# Fitting an antibody to a Robinsoniella NEAT domain

The target, a NEAT domain-containing protein from Robinsoniella: MNRIAKKLFAAGLAGSMTLSMGLTAFAAEQQGPFDAKLYKTGTTTLSMGDGALLDAVYTETSGGIQVTVNVDEGFKAYGMSGSLTKVYMDTDGDGVINKDVNVVADRDGNDKTDALIFTYTGPVSDTENLKIKGDFTISVLNFMPMNSIGDLVIENHAK

The starting antibody Fv: VH: EVQLVESGGVVVQPGGSLRLSCAASGFTFSDYFMSWVRQAPGKGLEWVSLITPEEDTTYYADSVKGRFTISRDNSKNSLYLQMSSLRAEDTALYYCASDGKIMGGRYFPGMTVWGKGTTVTVSS VL: DIQMTQSPSSLSASVGDRVTITCQASQVIYDVLNWYQQKPGKAPKLLIYDIDSLYTGVPSRFSGSGSGTDFTFTISSLQPEDIATYYCQQMHSFPFTFGPGTKVDIK

Here is the predicted structure of the unmutated complex.
Amino acid sequence: MNRIAKKLFAAGLAGSMTLSMGLTAFAAEQQGPFDAKLYKTGTTTLSMGDGALLDAVYTETSGGIQVTVNVDEGFKAYGMSGSLTKVYMDTDGDGVINKDVNVVADRDGNDKTDALIFTYTGPVSDTENLKIKGDFTISVLNFMPMNSIGDLVIENHAK
Amino acid sequence: EVQLVESGGVVVQPGGSLRLSCAASGFTFSDYFMSWVRQAPGKGLEWVSLITPEEDTTYYADSVKGRFTISRDNSKNSLYLQMSSLRAEDTALYYCASDGKIMGGRYFPGMTVWGKGTTVTVSS
Amino acid sequence: DIQMTQSPSSLSASVGDRVTITCQASQVIYDVLNWYQQKPGKAPKLLIYDIDSLYTGVPSRFSGSGSGTDFTFTISSLQPEDIATYYCQQMHSFPFTFGPGTKVDIK
């Protein structure tokens, strides 16, 4: 049973049919910030796109968690100006990357990615960091796309 | 035949100027980043400068910044290095090299095509 | 600037020996490290890019590994034609610095 399911189960039994209120309470509470890392899939080797990741936060929702990864707009790839322009995530944890939704965000409207924002509905461990497969595209100098598959790891457990 | 041919290396006086050229053939020159790399006699490789495929962005080693200018003409498949305020420590064999490209969402890194080099000697 | 070091500066080995060369960066350089071979009097040749990817046409006895700041180049069975100087190069940030080189000779 993941952390979200345990909280809902414990609260719901005590308060009757309060599941919707419990989810609303969790969805309002932000957790983090946590360190965010990007590894080459199935390895402990950091991927180039890791240099763009600052940290991550999440909030619990009725169907999972909403993840926000903060992204460095000043990121450089190969010493050159780089931006994460397309990111697709395995949003339900089944090992298949959801290519329907580009999760990059530009919250201040300056045409540079400053966050990745997505809802994750897959399993969340009580004891292990959150690890989500993704497909990452960096645009170098605003015209040269570079693509890689990687593991996003949110270090949400103190060790 | 994929080829890079450098020319223009000569003996020059300190403080002098020189323009190196590099002619490319056998590949799509405009798809590549291009670099100059030099090697002083008996020494290792030193990256000098890079220019982007679209001719508009340049990068330099600190040792040459402000004195050297890299340029390219994609219509002529040619790379250039304008050198000025030359010093004795600029004496080297200068290589022209292709320095990776991005194609179809993939990066193909590394200096895959090299010329044979052209020798610049700065001495009085 | 990212400083690159290599060890050893030179070595001699017999044909068939396993040869290992190390390269160390002064800071983390994700997956942008290349290895080049330069034979006497010749231009360098790319052998390995992105730490461990073998360039087209390069014999399988050459390999690379490592992460972070510590990288290794290996010749699994040294051949007479492998007499050369080997350079690592980082492409993480400008300037794209090379290591000082490792000279490999046959005993």

The site centers on the target's Tyr78, Gly79 and Met80 loop. On one side lies a largely hydrophobic stretch from Leu141 to Asn147, which faces VH. On the other are Lys40 and the segment from Thr44 to Gly51, which face VL. Numbering runs sequentially along each chain, and residues without a VH or VL label belong to the target.

Every structure and outcome here is a computer prediction, with no bench experiment behind it. Each mutant is compared with the running best, initially the starting antibody.

## VL CDR1 and its neighbors

The first mutant combines VH T52L with VL Y30L and D31V, and it comes out behind in the prediction. In the starting design, VL Tyr30 lies along Leu46, Ser47, Met48 and Gly51 and hydrogen-bonds to the target's Asp50, while VL Asp31 forms a salt bridge with Lys40. Leucine and valine can supply neither polar interaction. The mutant has no reliable placement on the target, so its own contacts are unknown.

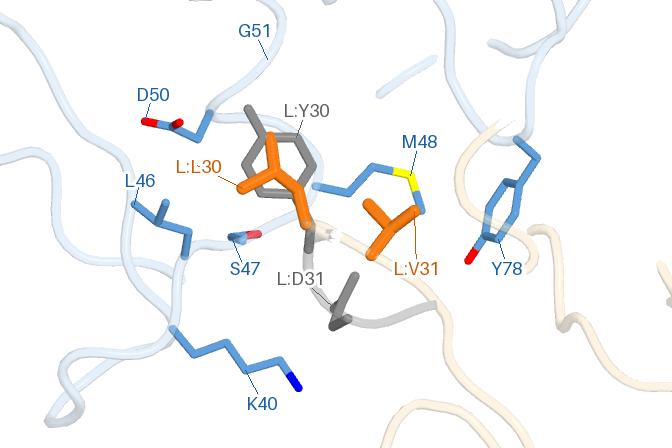
VL Y30L and D31V overlaid on the earlier pose near Lys40 and Leu46 to Gly51, with old side chains gray, new ones orange and target residues blue. Dashes in these pictures mark polar contacts in a single prediction; the text counts only contacts that most of the models share.

VH G105A with VL Y30N and D31N is computed to be unfavorable. Asparagine keeps both VL positions polar, but lacks tyrosine's broad ring and aspartate's charge. VH Gly105 also gains a methyl group where it skirts Pro145 to Asn147. With the pose uncertain, any of these could matter.

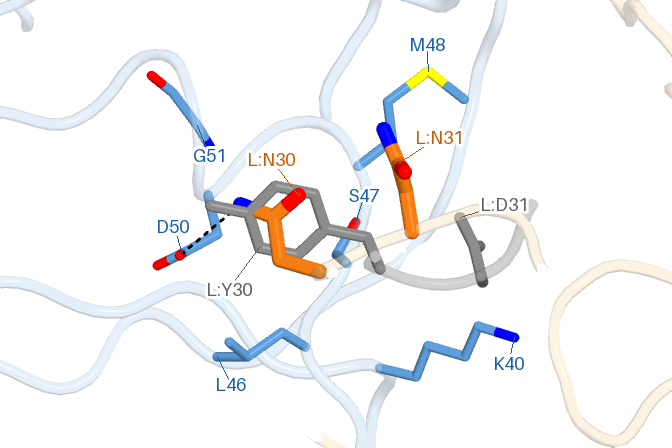
VL Y30N and D31N beside Lys40, Met48 and the target's Asp50.

Pairing VL Y30G with F94Y also comes out behind. Glycine removes the whole side chain that covered Leu46 to Gly51, and tyrosine adds a hydroxyl to the ring resting against Gly79 and Met80. No dependable pose emerges, though the lost surface is a plausible cost.

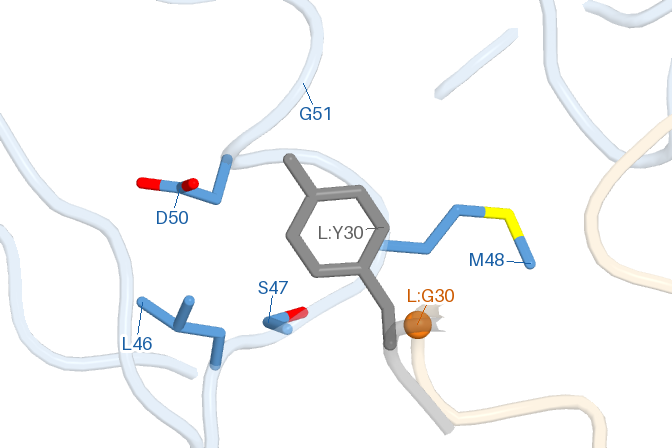
VL Y30G overlaid on the earlier pose, facing Leu46 to Gly51.

For VL D31N, D50E and M91S, the computed result is unfavorable. VL Asp50 only grazes Lys40 and Tyr78, and VL Met91 only grazes Tyr78. The clearest chemical loss is therefore the charge on VL Asp31, although the mutant's placement is too uncertain to confirm that explanation.

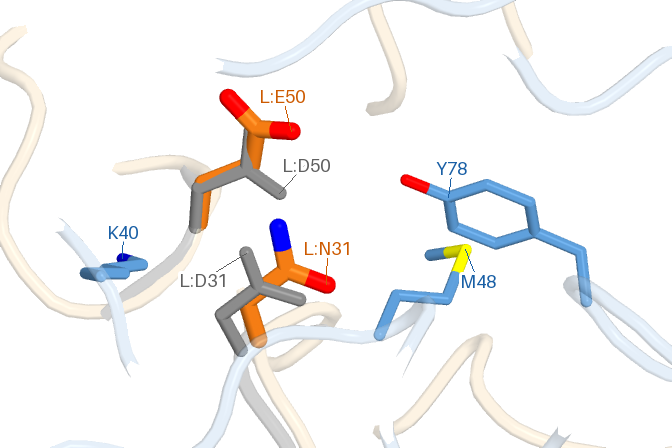
VL D31N and D50E overlaid on the earlier pose near Lys40, Met48 and Tyr78.

VH I102L with VL D31T and D50G falls behind in the prediction, again without a trustworthy pose. The VH change reshapes a hydrophobic contact with Met144. The VL changes remove both acids from beside Lys40, which may leave its positive charge poorly matched.

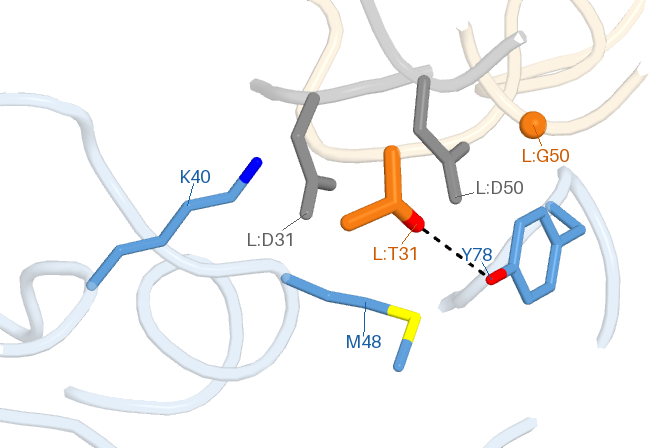
VL D31T and D50G with Lys40, Met48 and Tyr78.

## The VH loops and the VL rim

VH F33Y and E54Q, together with VL F96M, are computed to be unfavorable. All three original residues meet the target: VH Phe33 at Met80 and Met144, VH Glu54 at Phe143, and VL Phe96 at Tyr78. The mutant cannot be placed with confidence. A hydroxyl among methionines might be costly, as might losing a ring beside Tyr78.

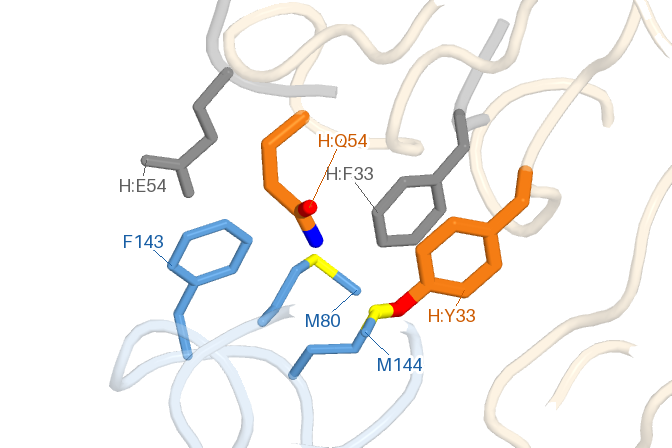
VH F33Y and E54Q near Met80, Phe143 and Met144.

The prediction puts VH P53V and G105L with VL Y30L behind the running best. VH Pro53 has no consistent target contact and VH Gly105 only a faint one, but replacing proline and glycine can alter a loop's shape. VL Tyr30 again loses its ring and hydroxyl. The uncertain pose leaves these possibilities unresolved.

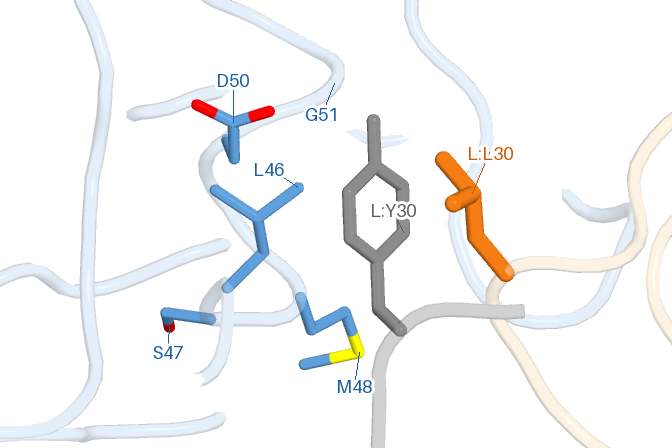
VL Y30L beside Leu46, Ser47, Met48 and the target's Asp50.

VH R106Y with VL Y30M and F94L comes out behind as well. VH Arg106 merely brushes Pro145, whereas both VL rings have substantial contacts. Methionine and leucine preserve hydrophobicity without the flat shape, which may be insufficient here, but there is no firm pose to inspect.

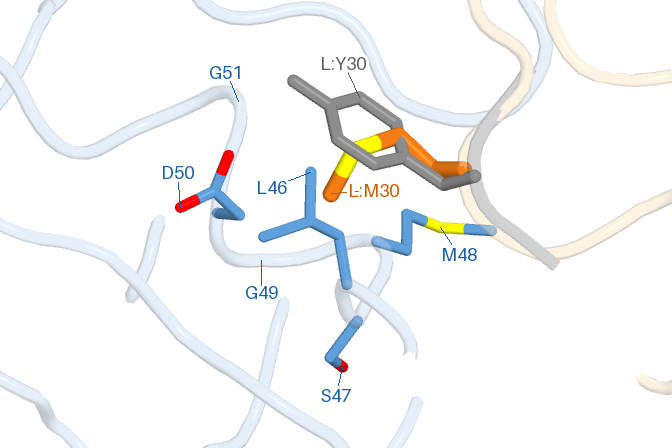
VL Y30M overlaid on the earlier pose along Leu46 to Gly51.

VL Y30W and D31H make a computationally unfavorable pair. Tryptophan is aromatic, but it is larger than tyrosine and holds its hydrogen-bond donor elsewhere. Histidine cannot replace an acid opposite Lys40. How either would sit remains unclear.

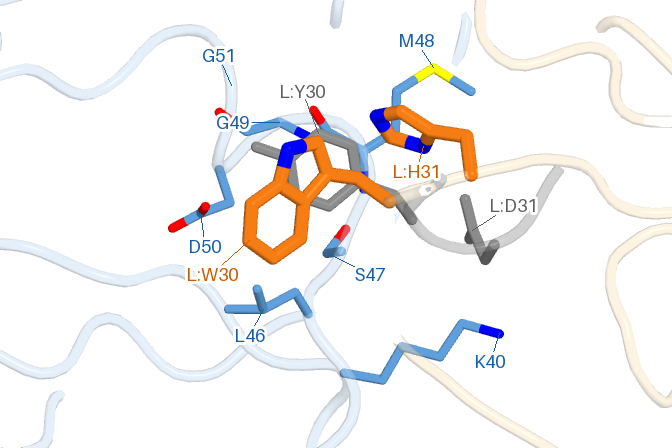
VL Y30W and D31H overlaid on the earlier pose near Lys40 and Leu46 to Gly51.

With VH R106Y and Y107F plus VL D50F, the design comes out behind and lacks a credible pose. VH Tyr107, which lies against Tyr78 and Met146, loses its hydroxyl, and two charged residues at the fringe become bulky rings. The old contacts single out no cause.

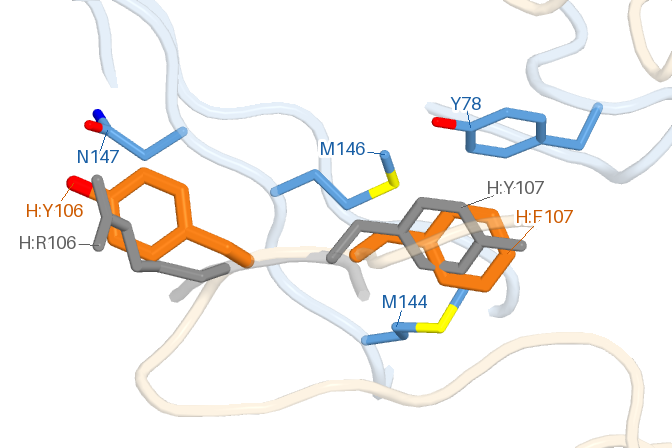
VH Y107F and R106Y near Tyr78, Met144, Met146 and Asn147.

VH T52I with VL D31N and F94W is computed to be unfavorable. VH Thr52 makes only glancing contact with Leu141, while the VL changes remove the acid facing Lys40 and enlarge the ring over Gly79 and Met80. Since the pose is unresolved, this says little about any one change.

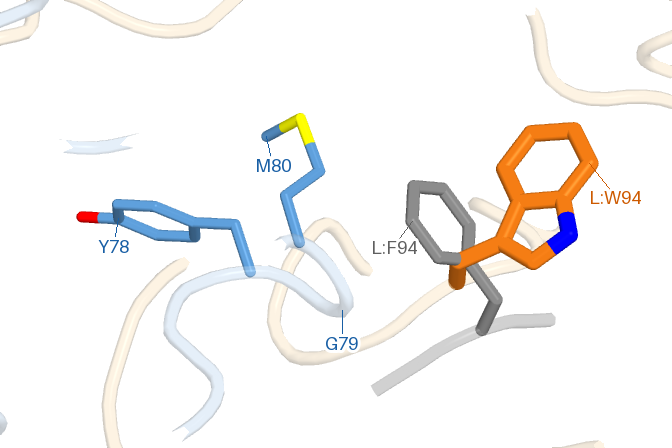
VL F94W beside Tyr78, Gly79 and Met80.

## Around Tyr78 and Met144

VH P109F with VL V32A and M91L comes out far ahead in the prediction. VH Pro109 had no lasting target contact, but phenylalanine reaches Tyr78, Met80 and Met144. VL Leu91 nestles against Tyr78, which methionine only grazed, and the smaller VL Ala32 eases away from that ring.

The surroundings shift too. VH Tyr107 moves from Tyr78 and Met146 to Met144, which VH Ile102 leaves. VL Asp52 gains a salt bridge with Lys40, and VL Ser67 meets Thr45. Better filling of the hydrophobic center is a likely explanation, though the credit belongs to the changes as a group. All three carry forward into the new running best.

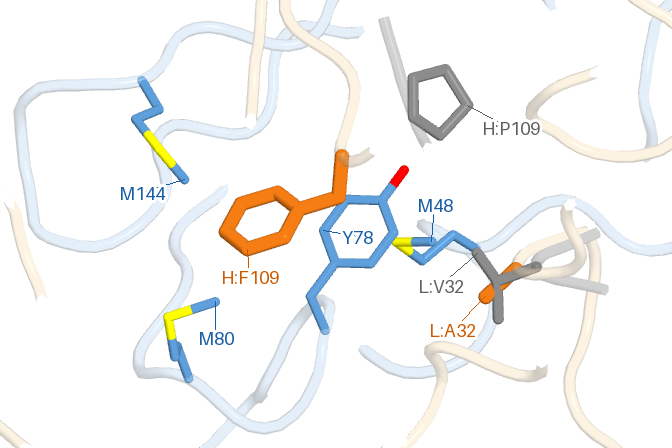
VH P109F and VL V32A among Met48, Tyr78, Met80 and Met144.

The next mutant, VH F33L with T52I, is computed to be favorable. In the running best, VH Phe33 spans Met80, Leu141, Phe143 and Met144. Leucine keeps only Met144, while VH Ile52 takes over Leu141 and Phe143, nonpolar partners that suit it better than they do threonine. VH Phe109 adds Met146, and VL Asp52 loses its salt bridge.

The two new side chains appear to divide the patch between them, and both are kept. VH T52I also appeared in an earlier mutant that came out behind, a reminder that a combination's result need not apply to each member.

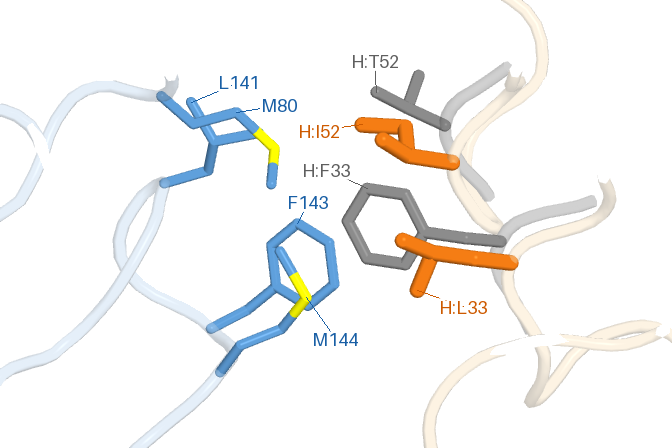
VH F33L and T52I facing Met80, Leu141, Phe143 and Met144.

VL D31N, S93T and F96L land far behind in the prediction. VL Asn31 loses the salt bridge with Lys40 and only skims Met48 and Tyr78. VL Leu96 no longer holds the contact that phenylalanine made with Tyr78. VL Thr93 stays as marginal at Gly79 as serine was, so the other two changes are the likelier causes. None is kept.

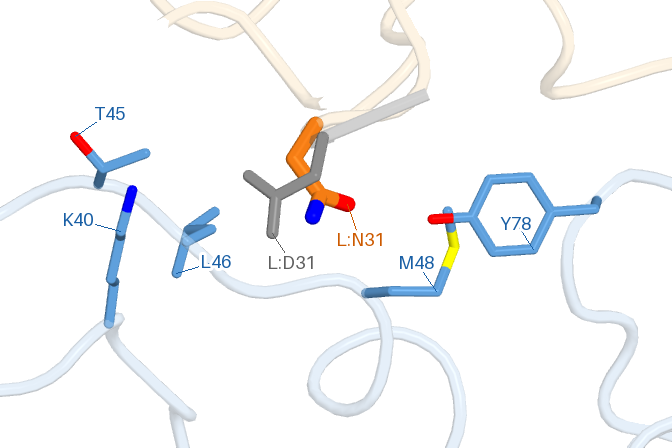
VL D31N near Lys40, Leu46, Met48 and Tyr78.

VH R106S and F109L with VL D50N come out ahead in the prediction. VH Ser106 retains the hydrogen bond that arginine now makes to the Asn147 backbone and fits closer against that residue. VH Leu109 gives up Met80, Met144 and Met146, but stays against Tyr78 and hydrogen-bonds to it through its own backbone. VL Asn50 hydrogen-bonds to Tyr78, which aspartate hardly reached, and its backbone bonds to Lys40.

Nearby, the VH Gly105 backbone bonds to Asn147. VL Asp31 trades its Lys40 salt bridge for contact with Ser47 and a hydrogen bond to the Met48 backbone. The added hydrogen bonds may outweigh the lost hydrophobic contact, and this mutant becomes the running best.

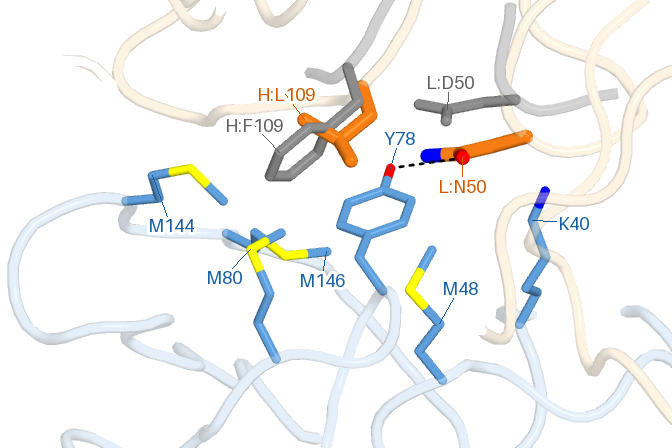
VH F109L and VL D50N with Lys40, Tyr78, Met80, Met144 and Met146.

## VL CDR3 and CDR1

VL H92Y with F96R comes out about level in the prediction. VL Tyr92 keeps the backbone-to-backbone hydrogen bond with Gly79 and adds contact with Met48. VL Arg96 lies against Tyr78, as phenylalanine did, and bonds to its backbone. VH Tyr107 and Leu109 pick up Met146, but VH Tyr59 leaves Met80 and VH Leu109 loses its hydrogen bond to Tyr78. Gains and losses seem to cancel, and the running best stands.

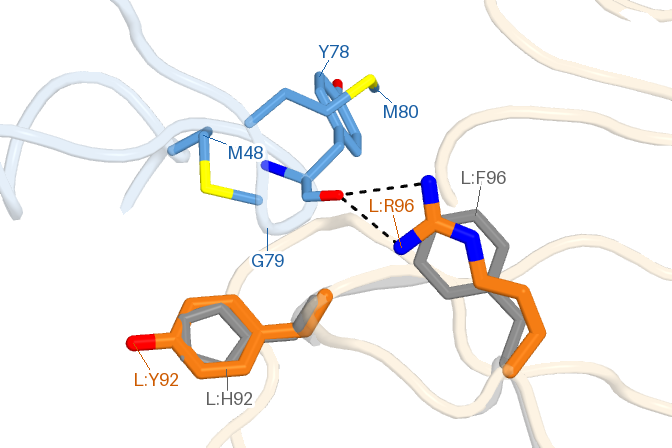
VL H92Y and F96R around Met48, Tyr78, Gly79 and Met80.

VL Y30H, D31Y and A32M are computed to be strongly unfavorable. VL His30 keeps only a faint touch on Leu46 and the target's Asp50. VL Tyr31 still meets Ser47 and Met48, but loses Lys40 and the hydrogen bonds to the Leu46 and Met48 backbones. VL Met32 reaches Met48 and Ala77 as well as Tyr78, yet the framework residues VL Gly66 and Ser67 lose Thr45. The extra bulk may push this edge of the antibody away, and the changes are dropped.

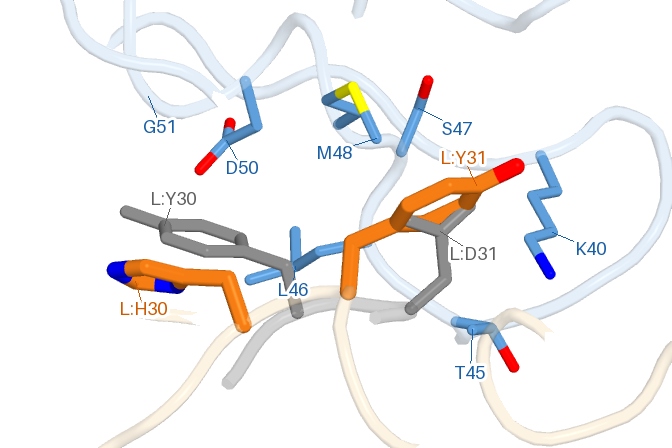
VL D31Y and Y30H near Lys40 and Thr45 to Gly51.

## The assembled interface

The best design overall carries VH F33L, T52I, R106S and P109L with VL V32A, D50N and M91L: VH: EVQLVESGGVVVQPGGSLRLSCAASGFTFSDYLMSWVRQAPGKGLEWVSLIIPEEDTTYYADSVKGRFTISRDNSKNSLYLQMSSLRAEDTALYYCASDGKIMGGSYFLGMTVWGKGTTVTVSS VL: DIQMTQSPSSLSASVGDRVTITCQASQVIYDALNWYQQKPGKAPKLLIYNIDSLYTGVPSRFSGSGSGTDFTFTISSLQPEDIATYYCQQLHSFPFTFGPGTKVDIK

It comes out far ahead of the start in the prediction, with a confidently modelled interface in which VL Asp52 again pairs with Lys40.

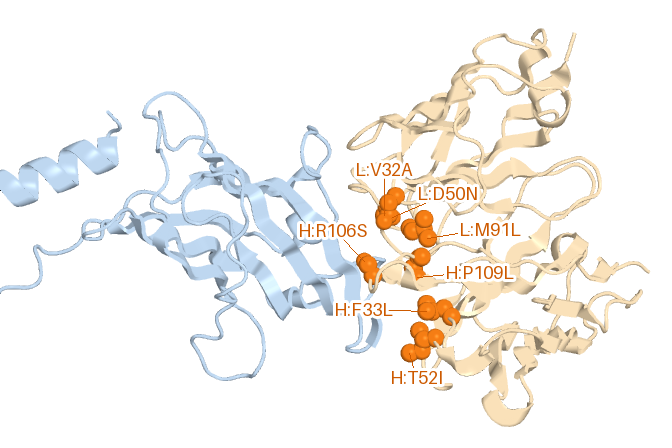
The final complex, with the target pale blue, the antibody pale orange and side chains that differ from the start shown as orange spheres.

## What the target wants

The predictions favor a close, mostly hydrophobic enclosure for Tyr78: leucines at VH 109 and VL 91, a small alanine at VL 32, and asparagine at VL 50 as a hydrogen-bond partner. VL 96 seems to need a side chain that reaches Tyr78, as phenylalanine and arginine do and leucine does not.

For Leu141, Phe143 and Met144, they favor aliphatic VH Leu33 and Ile52, alongside VH Pro53 and Tyr107. VH Tyr59 and VL Phe94 cover Met80. Hydrogen bonds involving the backbone secure VH Gly105 and Ser106 to Asn147, VH Tyr107 to Pro145, and VL His92 to Gly79.

Along Lys40 to Gly51, they favor keeping VL Tyr30 and Asp31, with an acid at VL 52 for the lysine. Every mutant replacing VL Tyr30 or Asp31 comes out behind, even with similar residues, so the predictions argue against disturbing or crowding that loop. No change was tested alone, which makes these preferences most dependable as combinations.